User: The target is the Halobacterial output domain-containing protein from Natrialbaceae.

Target sequence: MSEITLPASAEPATEPVTIDIVTAVADTKGVDPTELPPLYYAIDPDAIDQLFQSQVQNESLRVQFTFAGCDVTISSDRQVTVTVTPSDADCESSLEA

Starting minibinder: SNDELESLEKMIKAFRTQFRINSLYLRKKARKSKKEKMVEKALAKLQAMMEESPGDFEKIRKMFKEILKEIN

Co-folded model of the target and the binder:
């Protein structure tokens, strides 16, 4: 027995979908995820994790919500799509200056 | 009132959830930067601070930003 299997130090199997969400939104906004508001105010992160963690056999599963001024869509493949929400007050605030 | 208690519980849950998310992100980033040991030590200290003073949101958020800065 030369080298073996140690207790698995958790190689990342599948990360929670919430990490995919905050990473995608932060990239879209050009900031780090630690600068985003709490995800819980937009959607329950535990609930969405459970939804995508269960054995999903529904190809039409789709979750949509608004977070940090972006429209977020997660499809059944855990693909996260983020676009900037056009009606956000960000543009209006800039004009008001 | 019941509304005030519900608001406080929601805020605490939001903070705890965000702490978990930020910690996972920092660990992922540390693995790619080969700084896992430093980040693991810093996160353990943050966890202890959160358990002792769960209402100290700004201090915890600031320390997350500082850890991320050292990874980059």
């Amino acid at each position: 027995m030369s080298e073996i299997t140690l207790p698995a130090s958790a190689e990342p199997a599948t990360e929670p979908v919430t990490i995919d969400i905050v990473t995608a939104v932060a990239d879209t906004k050009g900031v780090d995820p630690t600068e985003l508001p709490p995800l819980y105010y937009a959607i329950d992160p535990d609930a969405i994790d459970q939804l995508f963690q269960s054995q999903v056999q529904n190809e039409s599963l789709r979750v949509q919500f608004t977070f940090a001024g972006c429209d977020v869509t997660i499809s059944s493949d855990r693909q996260v799509t983020v676009t900037v929400t056009p009606s956000d007050a960000d543009c209006e605030s800039s004009l008001e200056a | 009132s019941n509304d005030e208690l519900e608001s406080l519980e929601k805020m605490i849950k939001a903070f705890r959830t965000q702490f978990r998310i930020n910690s996972l992100y920092l660990r992922k980033k540390a693995r790619k930067s080969k700084k896992e040991k430093m980040v693991e030590k810093a996160l353990a200290k943050l966890q202890a601070m959160m358990e002792e003073s769960p209402g100290d949101f700004e201090k915890i958020r600031k320390m997350f930003k500082e850890i991320l800065k050292e990874i980059n």

Expert: All structures and effects on binding here are computed predictions, and none has been tested by experiment.

User: What do Tyr25Lys and Lys28Glu do to the starting binder?

Expert: The candidate ranks far lower, so the start remains the running best. In the binder's first helix, Tyr25 rests on target Pro33 and Lys28 grazes target Glu15. After the changes, no reliable pose emerges. Losing a ring against proline and placing an acid near another acid could both hurt.

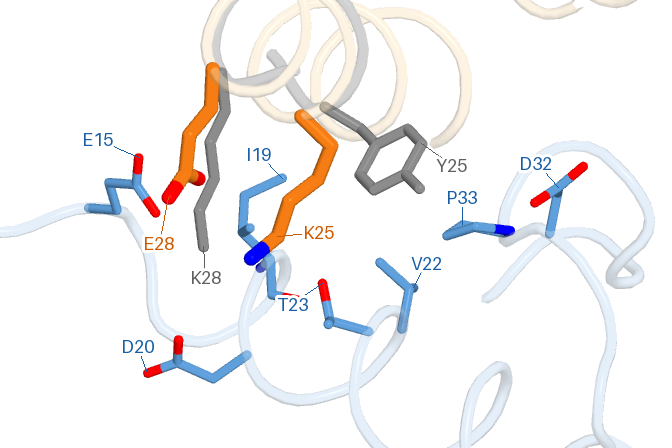
Tyr25Lys and Lys28Glu overlaid on the earlier pose near target Pro33 and Glu15, with old side chains gray, new ones orange and target residues blue. Dashes in these pictures mark polar contacts in a single prediction; the text follows the consensus of the predictions, so the two can differ.

User: What about Gln18Trp?

Expert: Predicted affinity is far lower, and the change is dropped. Binder Gln18, in the first helix, lies against target Pro38 and hydrogen-bonds to the backbone of target Leu39. With tryptophan, the binder's placement is uncertain. The bulky ring probably cannot reproduce the amide's fit and bond.

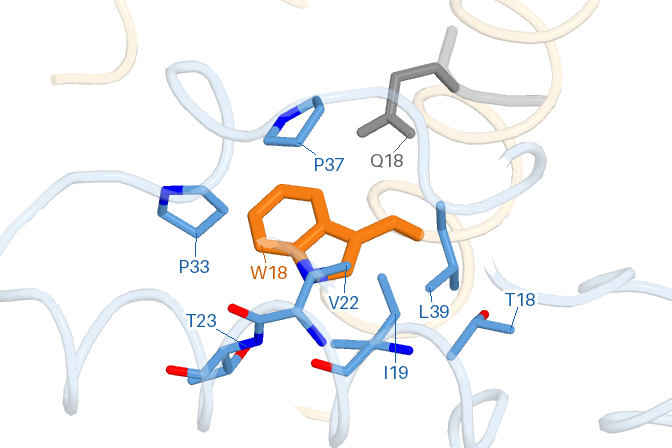
Gln18Trp overlaid on the earlier pose near target Val22, Pro37 and Leu39.

User: How do Ala14Ser and Lys28Leu fare?

Expert: They underperform badly in silico and are discarded. Binder Ala14 nestles against target Tyr40 and Tyr41, where a polar hydroxyl may be unwelcome, while leucine removes the positive charge near target Glu15. The candidate has no dependable pose, and either change could be responsible.

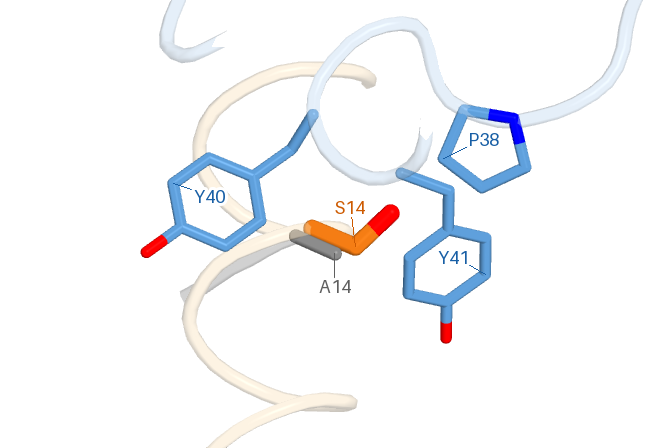
Ala14Ser overlaid on the earlier pose beside target Pro38, Tyr40 and Tyr41.

User: And Lys10Tyr with Lys13Arg?

Expert: The modelled interaction gets much weaker, so the start stays. Both first-helix lysines lean on target Tyr40, as their long carbon chains allow. The larger replacements may compete for room around that ring, but without a trustworthy pose their effects cannot be separated.

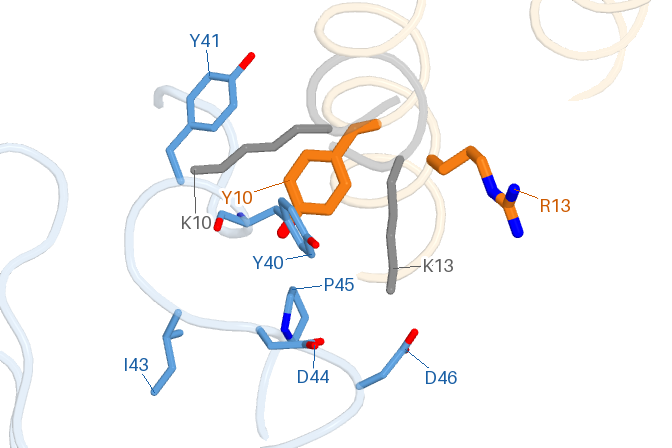
Lys10Tyr and Lys13Arg overlaid on the earlier pose near target Tyr40 and Tyr41.

User: What does Phe64Leu do?

Expert: It ranks lower than the running best and is set aside. Binder Phe64, in the third helix, only brushes target Thr34, yet the leucine candidate cannot be placed with confidence. So faint a contact does not explain the result.

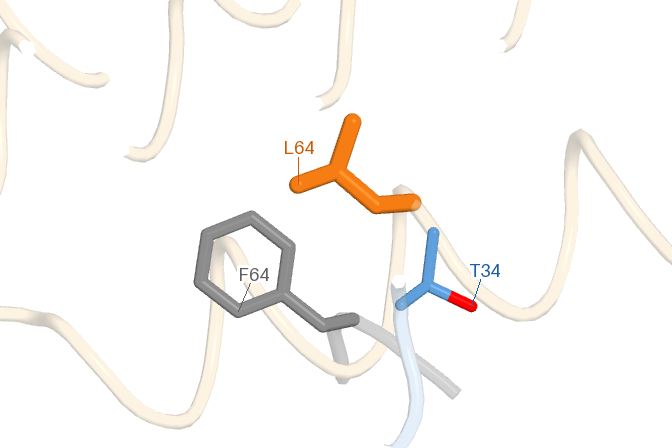
Phe64Leu beside target Thr34.

User: What happens with Arg20Gln and Arg61Lys?

Expert: Predicted affinity is much lower, and both arginines stay. Binder Arg20 forms a salt bridge from the first helix to target Asp46, while Arg61 in the third helix skims target Thr34. The new pose is unresolved. Neutral glutamine cannot keep the charge pair, a plausible cause that this double change does not isolate.

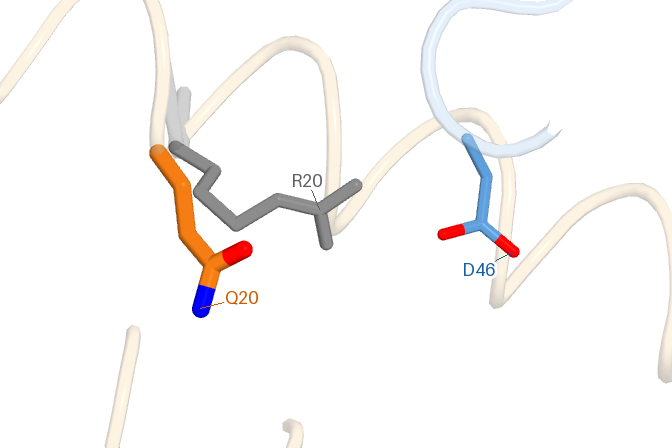
Arg20Gln beside target Asp46.

User: How about Asn22Leu?

Expert: This candidate outperforms the start in silico and becomes the running best. Binder Asn22, in the first helix, contacts target Thr34, whereas leucine reaches both Thr34 and Pro33. A nonpolar side chain likely suits the proline ring and threonine methyl group better. Binder Lys65 also gains a salt bridge to target Glu35.

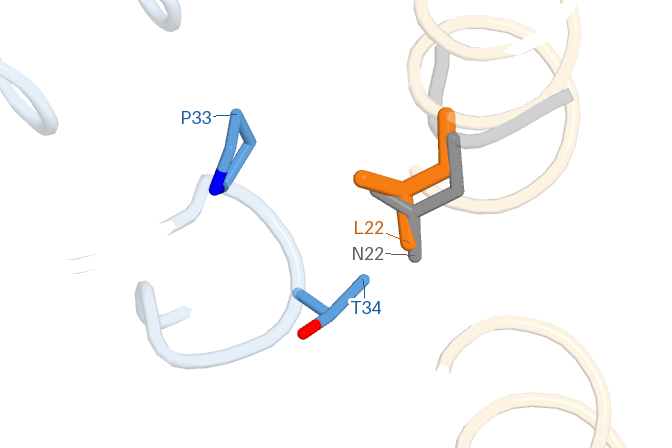
Asn22Leu beside target Pro33 and Thr34.

User: What comes of Met11Leu and Leu24Ala?

Expert: The ranking is about the same, and neither is kept. Binder position 11 hardly meets target Tyr41 with either residue. Shortening binder Leu24 loses target Pro16 but retains Ile19, while binder Arg61 settles against target Thr34. The full leucine seems dispensable at 24 in this combination.

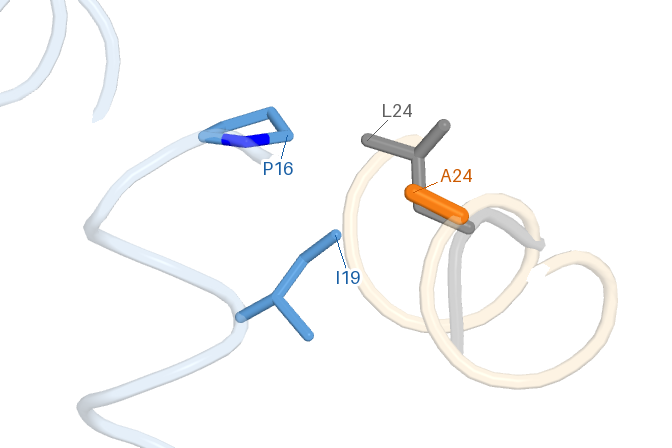
Leu24Ala beside target Pro16 and Ile19.

User: And Leu22Gln?

Expert: The modelled interaction becomes far weaker, so leucine stays. Its fit against target Pro33 and Thr34 gives way to an uncertain pose. Leucine now ranks above both asparagine and glutamine here, suggesting that this patch prefers a hydrocarbon to an amide.

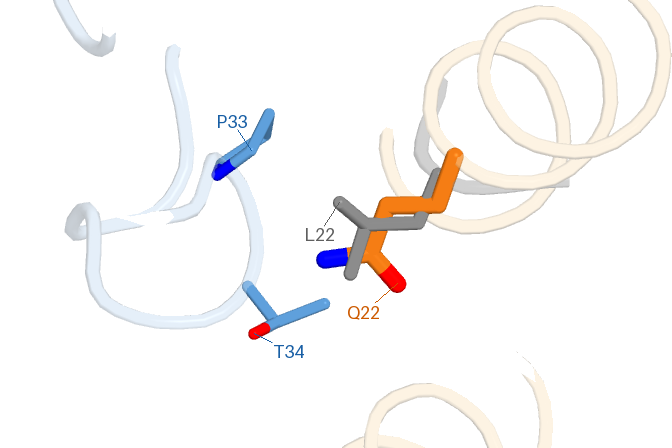
Leu22Gln beside target Pro33 and Thr34.

User: What do Ala14Gln and Phe15Leu give?

Expert: They underperform the running best in silico and are dropped. Binder position 14 keeps target Tyr40 but loses Tyr41, and position 15, previously without a steady partner, meets Tyr40. The pose shifts: binder Thr17 gains a hydrogen bond to target Asp46, but binder Lys13 leaves Tyr40 and binder Ile21 leaves target Leu39 and Pro45. Glutamine may be too long for alanine's niche.

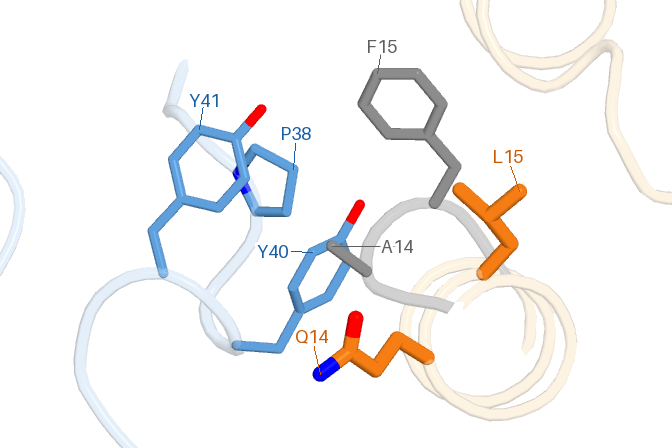
Ala14Gln and Phe15Leu near target Pro38, Tyr40 and Tyr41.

User: How do Asp3Leu and Glu6Ala compare?

Expert: Predicted affinity is higher, making this the running best. Both positions lie in a loop near the binder's N-terminus and have no stable target contact before or after. Elsewhere, binder Arg61 gains contact with target Thr34 and a hydrogen bond to the backbone of target Leu36. Removing two negative charges might ease repulsion from this acidic target, but local contacts offer no explanation.

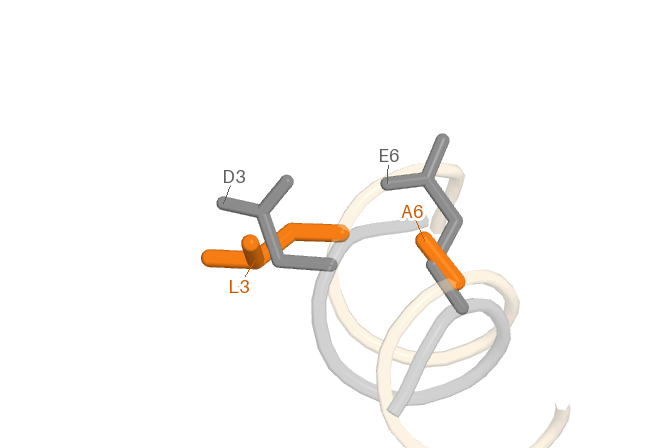
Asp3Leu and Glu6Ala, with no target residue near enough to draw.

User: What about Lys13Glu with Lys28Tyr?

Expert: Predicted affinity is essentially unchanged, and the running best stands. Glutamate at binder position 13 lies on target Tyr40 as lysine does. Binder Lys28 only grazes target Ile19, whereas tyrosine rests against target Glu15. Binder Tyr25 picks up Ile19, but binder Arg61 loses its bond to target Leu36, so gains and losses may cancel.

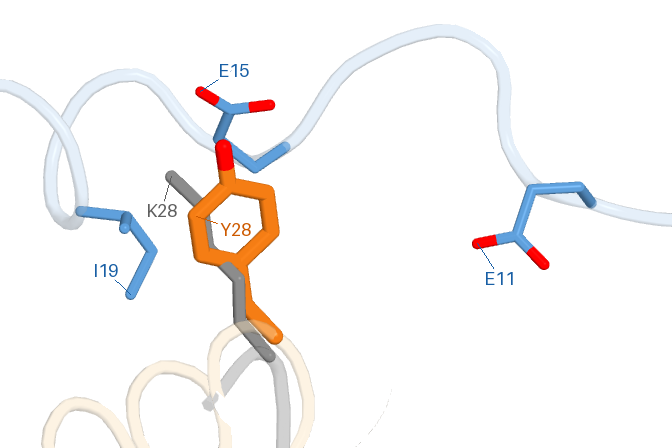
Lys28Tyr near target Glu11, Glu15 and Ile19.

User: And Gln18Gly with Arg20Thr?

Expert: The candidate ranks far lower and is discarded. No convincing pose remains. Glycine has no side chain to cover target Pro38 or bond to the Leu39 backbone, and it can destabilize a helix. Threonine cannot form the salt bridge to target Asp46. Either loss could matter.

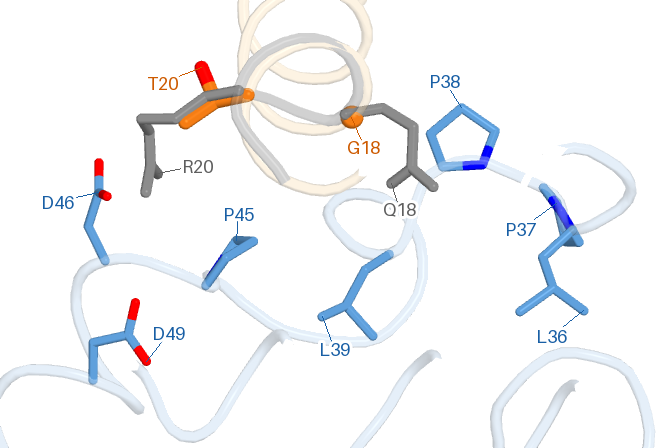
Gln18Gly and Arg20Thr overlaid on the earlier pose near target Pro38, Leu39 and Asp46.

User: What is the effect of Arg20Lys and Lys65Leu?

Expert: The modelled interaction gets weaker, so neither carries forward. Lysine at binder position 20 preserves the bridge to target Asp46. In the third helix, position 65 trades its bridge to target Glu35 for contact with target Asp32. Binder Leu24 gains target Pro16, while binder Arg61 loses its bond to target Leu36. Leucine may suit these acids poorly, though the arginine swap could contribute.

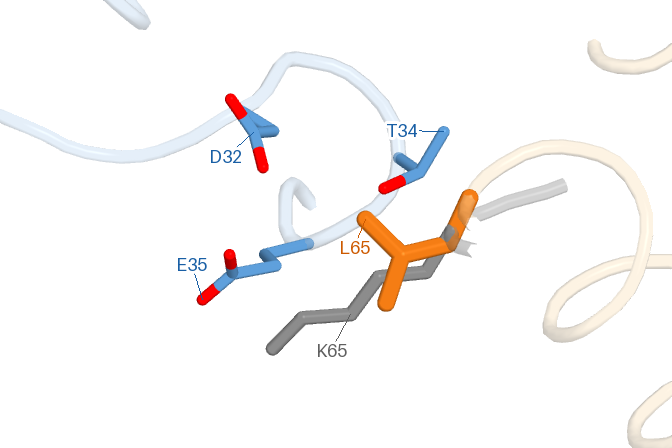
Lys65Leu near target Asp32, Thr34 and Glu35.

User: How do Met11Arg and Ala14Gly do?

Expert: They underperform by a wide margin in silico and are rejected. Binder position 11 swaps a glancing contact with target Tyr41 for one with Tyr40. Glycine scarcely reaches Tyr40, whereas alanine sits against both rings. Binder Lys13, Phe15 and Arg61 also lose target Tyr40, Pro38 and Thr34, respectively. Alanine's methyl group may help seat the helix, although arginine's share is unknown.

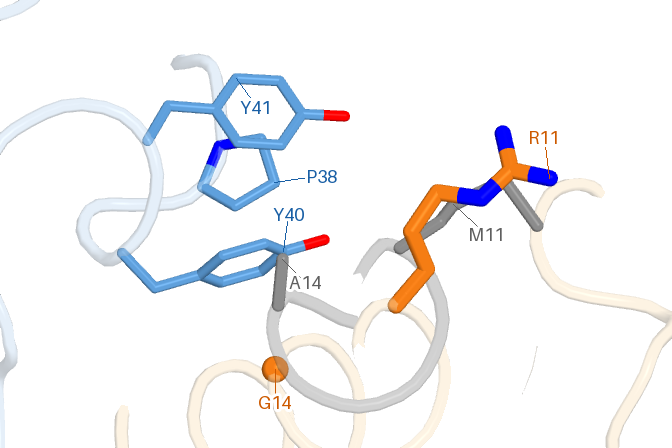
Met11Arg and Ala14Gly near target Pro38, Tyr40 and Tyr41.

User: What about Leu8Met and Lys10Tyr?

Expert: This pair ranks higher and becomes the running best. Binder position 8, in the first helix, has no steady target contact either way. Lys10 by now only skims target Tyr40, while tyrosine lies against both Tyr40 and Tyr41. Binder Leu24 also gains target Pro16. Aromatic packing plausibly helps, and the earlier loss with Lys10Tyr may reflect its partner Lys13Arg or the different background.

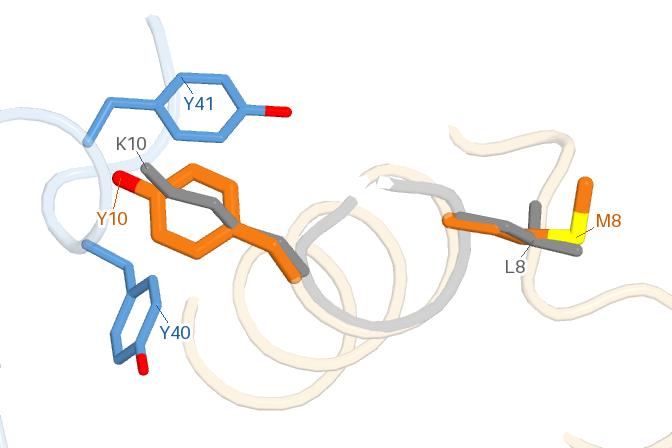
Leu8Met and Lys10Tyr with target Tyr40 and Tyr41.

User: What follows from Lys28Asn and Arg31Lys?

Expert: Predicted affinity falls sharply, and the running best is unchanged. In that design, binder Lys28 and Arg31 both form salt bridges from the first helix to target Glu15. The candidate has no reliable placement. Asparagine removes one charge and lysine shortens the other's reach, which may undo the pairing.

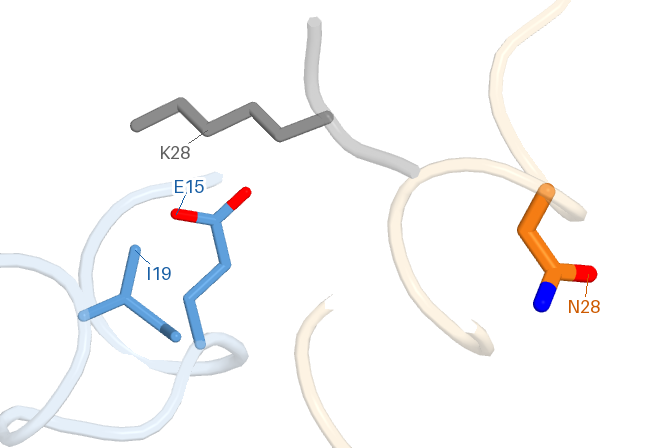
Lys28Asn overlaid on the earlier pose near target Glu15 and Ile19.

User: And Thr17Ser with Phe64Leu?

Expert: The modelled interaction gets stronger, and both changes are kept. Binder Thr17 contacts target Pro45, whereas serine meets target Tyr40. Binder Phe64, now resting on target Thr34, becomes a leucine that hardly reaches it. Binder Ala14 gains target Pro38, and binder Lys65 adds a salt bridge to target Asp32. Smaller side chains may let the helices settle differently. Phe64Leu alone ranks lower in the starting design, so its effect may depend on context.

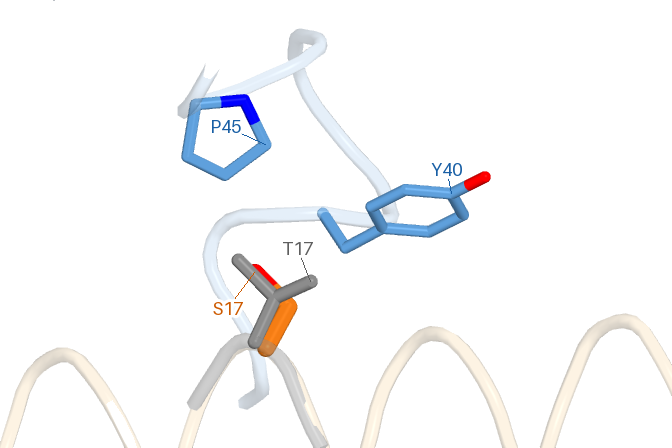
Thr17Ser near target Tyr40 and Pro45.

User: Which design is best overall, and what does this target want from a binder?

Expert: That last candidate is best, ranking far above the start with a confidently predicted interface. It carries Asp3Leu, Glu6Ala, Leu8Met, Lys10Tyr, Thr17Ser, Asn22Leu and Phe64Leu.

Final sequence: SNLELASMEYMIKAFRSQFRILSLYLRKKARKSKKEKMVEKALAKLQAMMEESPGDFEKIRKMLKEILKEIN

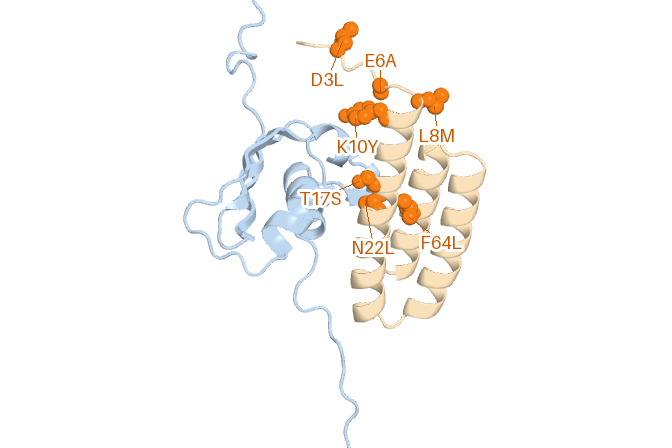
The final complex, with the target pale blue, the binder pale orange and side chains that differ from the start as orange spheres.

The predictions favor a first helix that lays nonpolar surface along the target's tyrosines and prolines. Binder Tyr10 and the small Ala14 meet target Tyr40 and Tyr41, binder Ile21 spans target Thr18, Val22, Leu39 and Pro45, and binder Leu22 and Tyr25 cover target Pro33. Binder Gln18 supplies an amide for the target's Leu39 backbone. Single changes support Leu22 and Gln18, while most other preferences are inferred from paired changes or contacts.

Around that core, the predictions favor positive side chains: binder Arg20 for target Asp46, binder Lys28 for target Glu15, and binder Lys65 for target Asp32 and Glu35, with binder Arg61 bonding to the target backbone at Thr34 and Leu36. Fewer acids near the binder's N-terminus may also help. They disfavor an amide at binder position 22 and tryptophan at 18 and, less certainly, replacing Ala14, putting lysine at 25, or removing the positive charge at 20 or 65.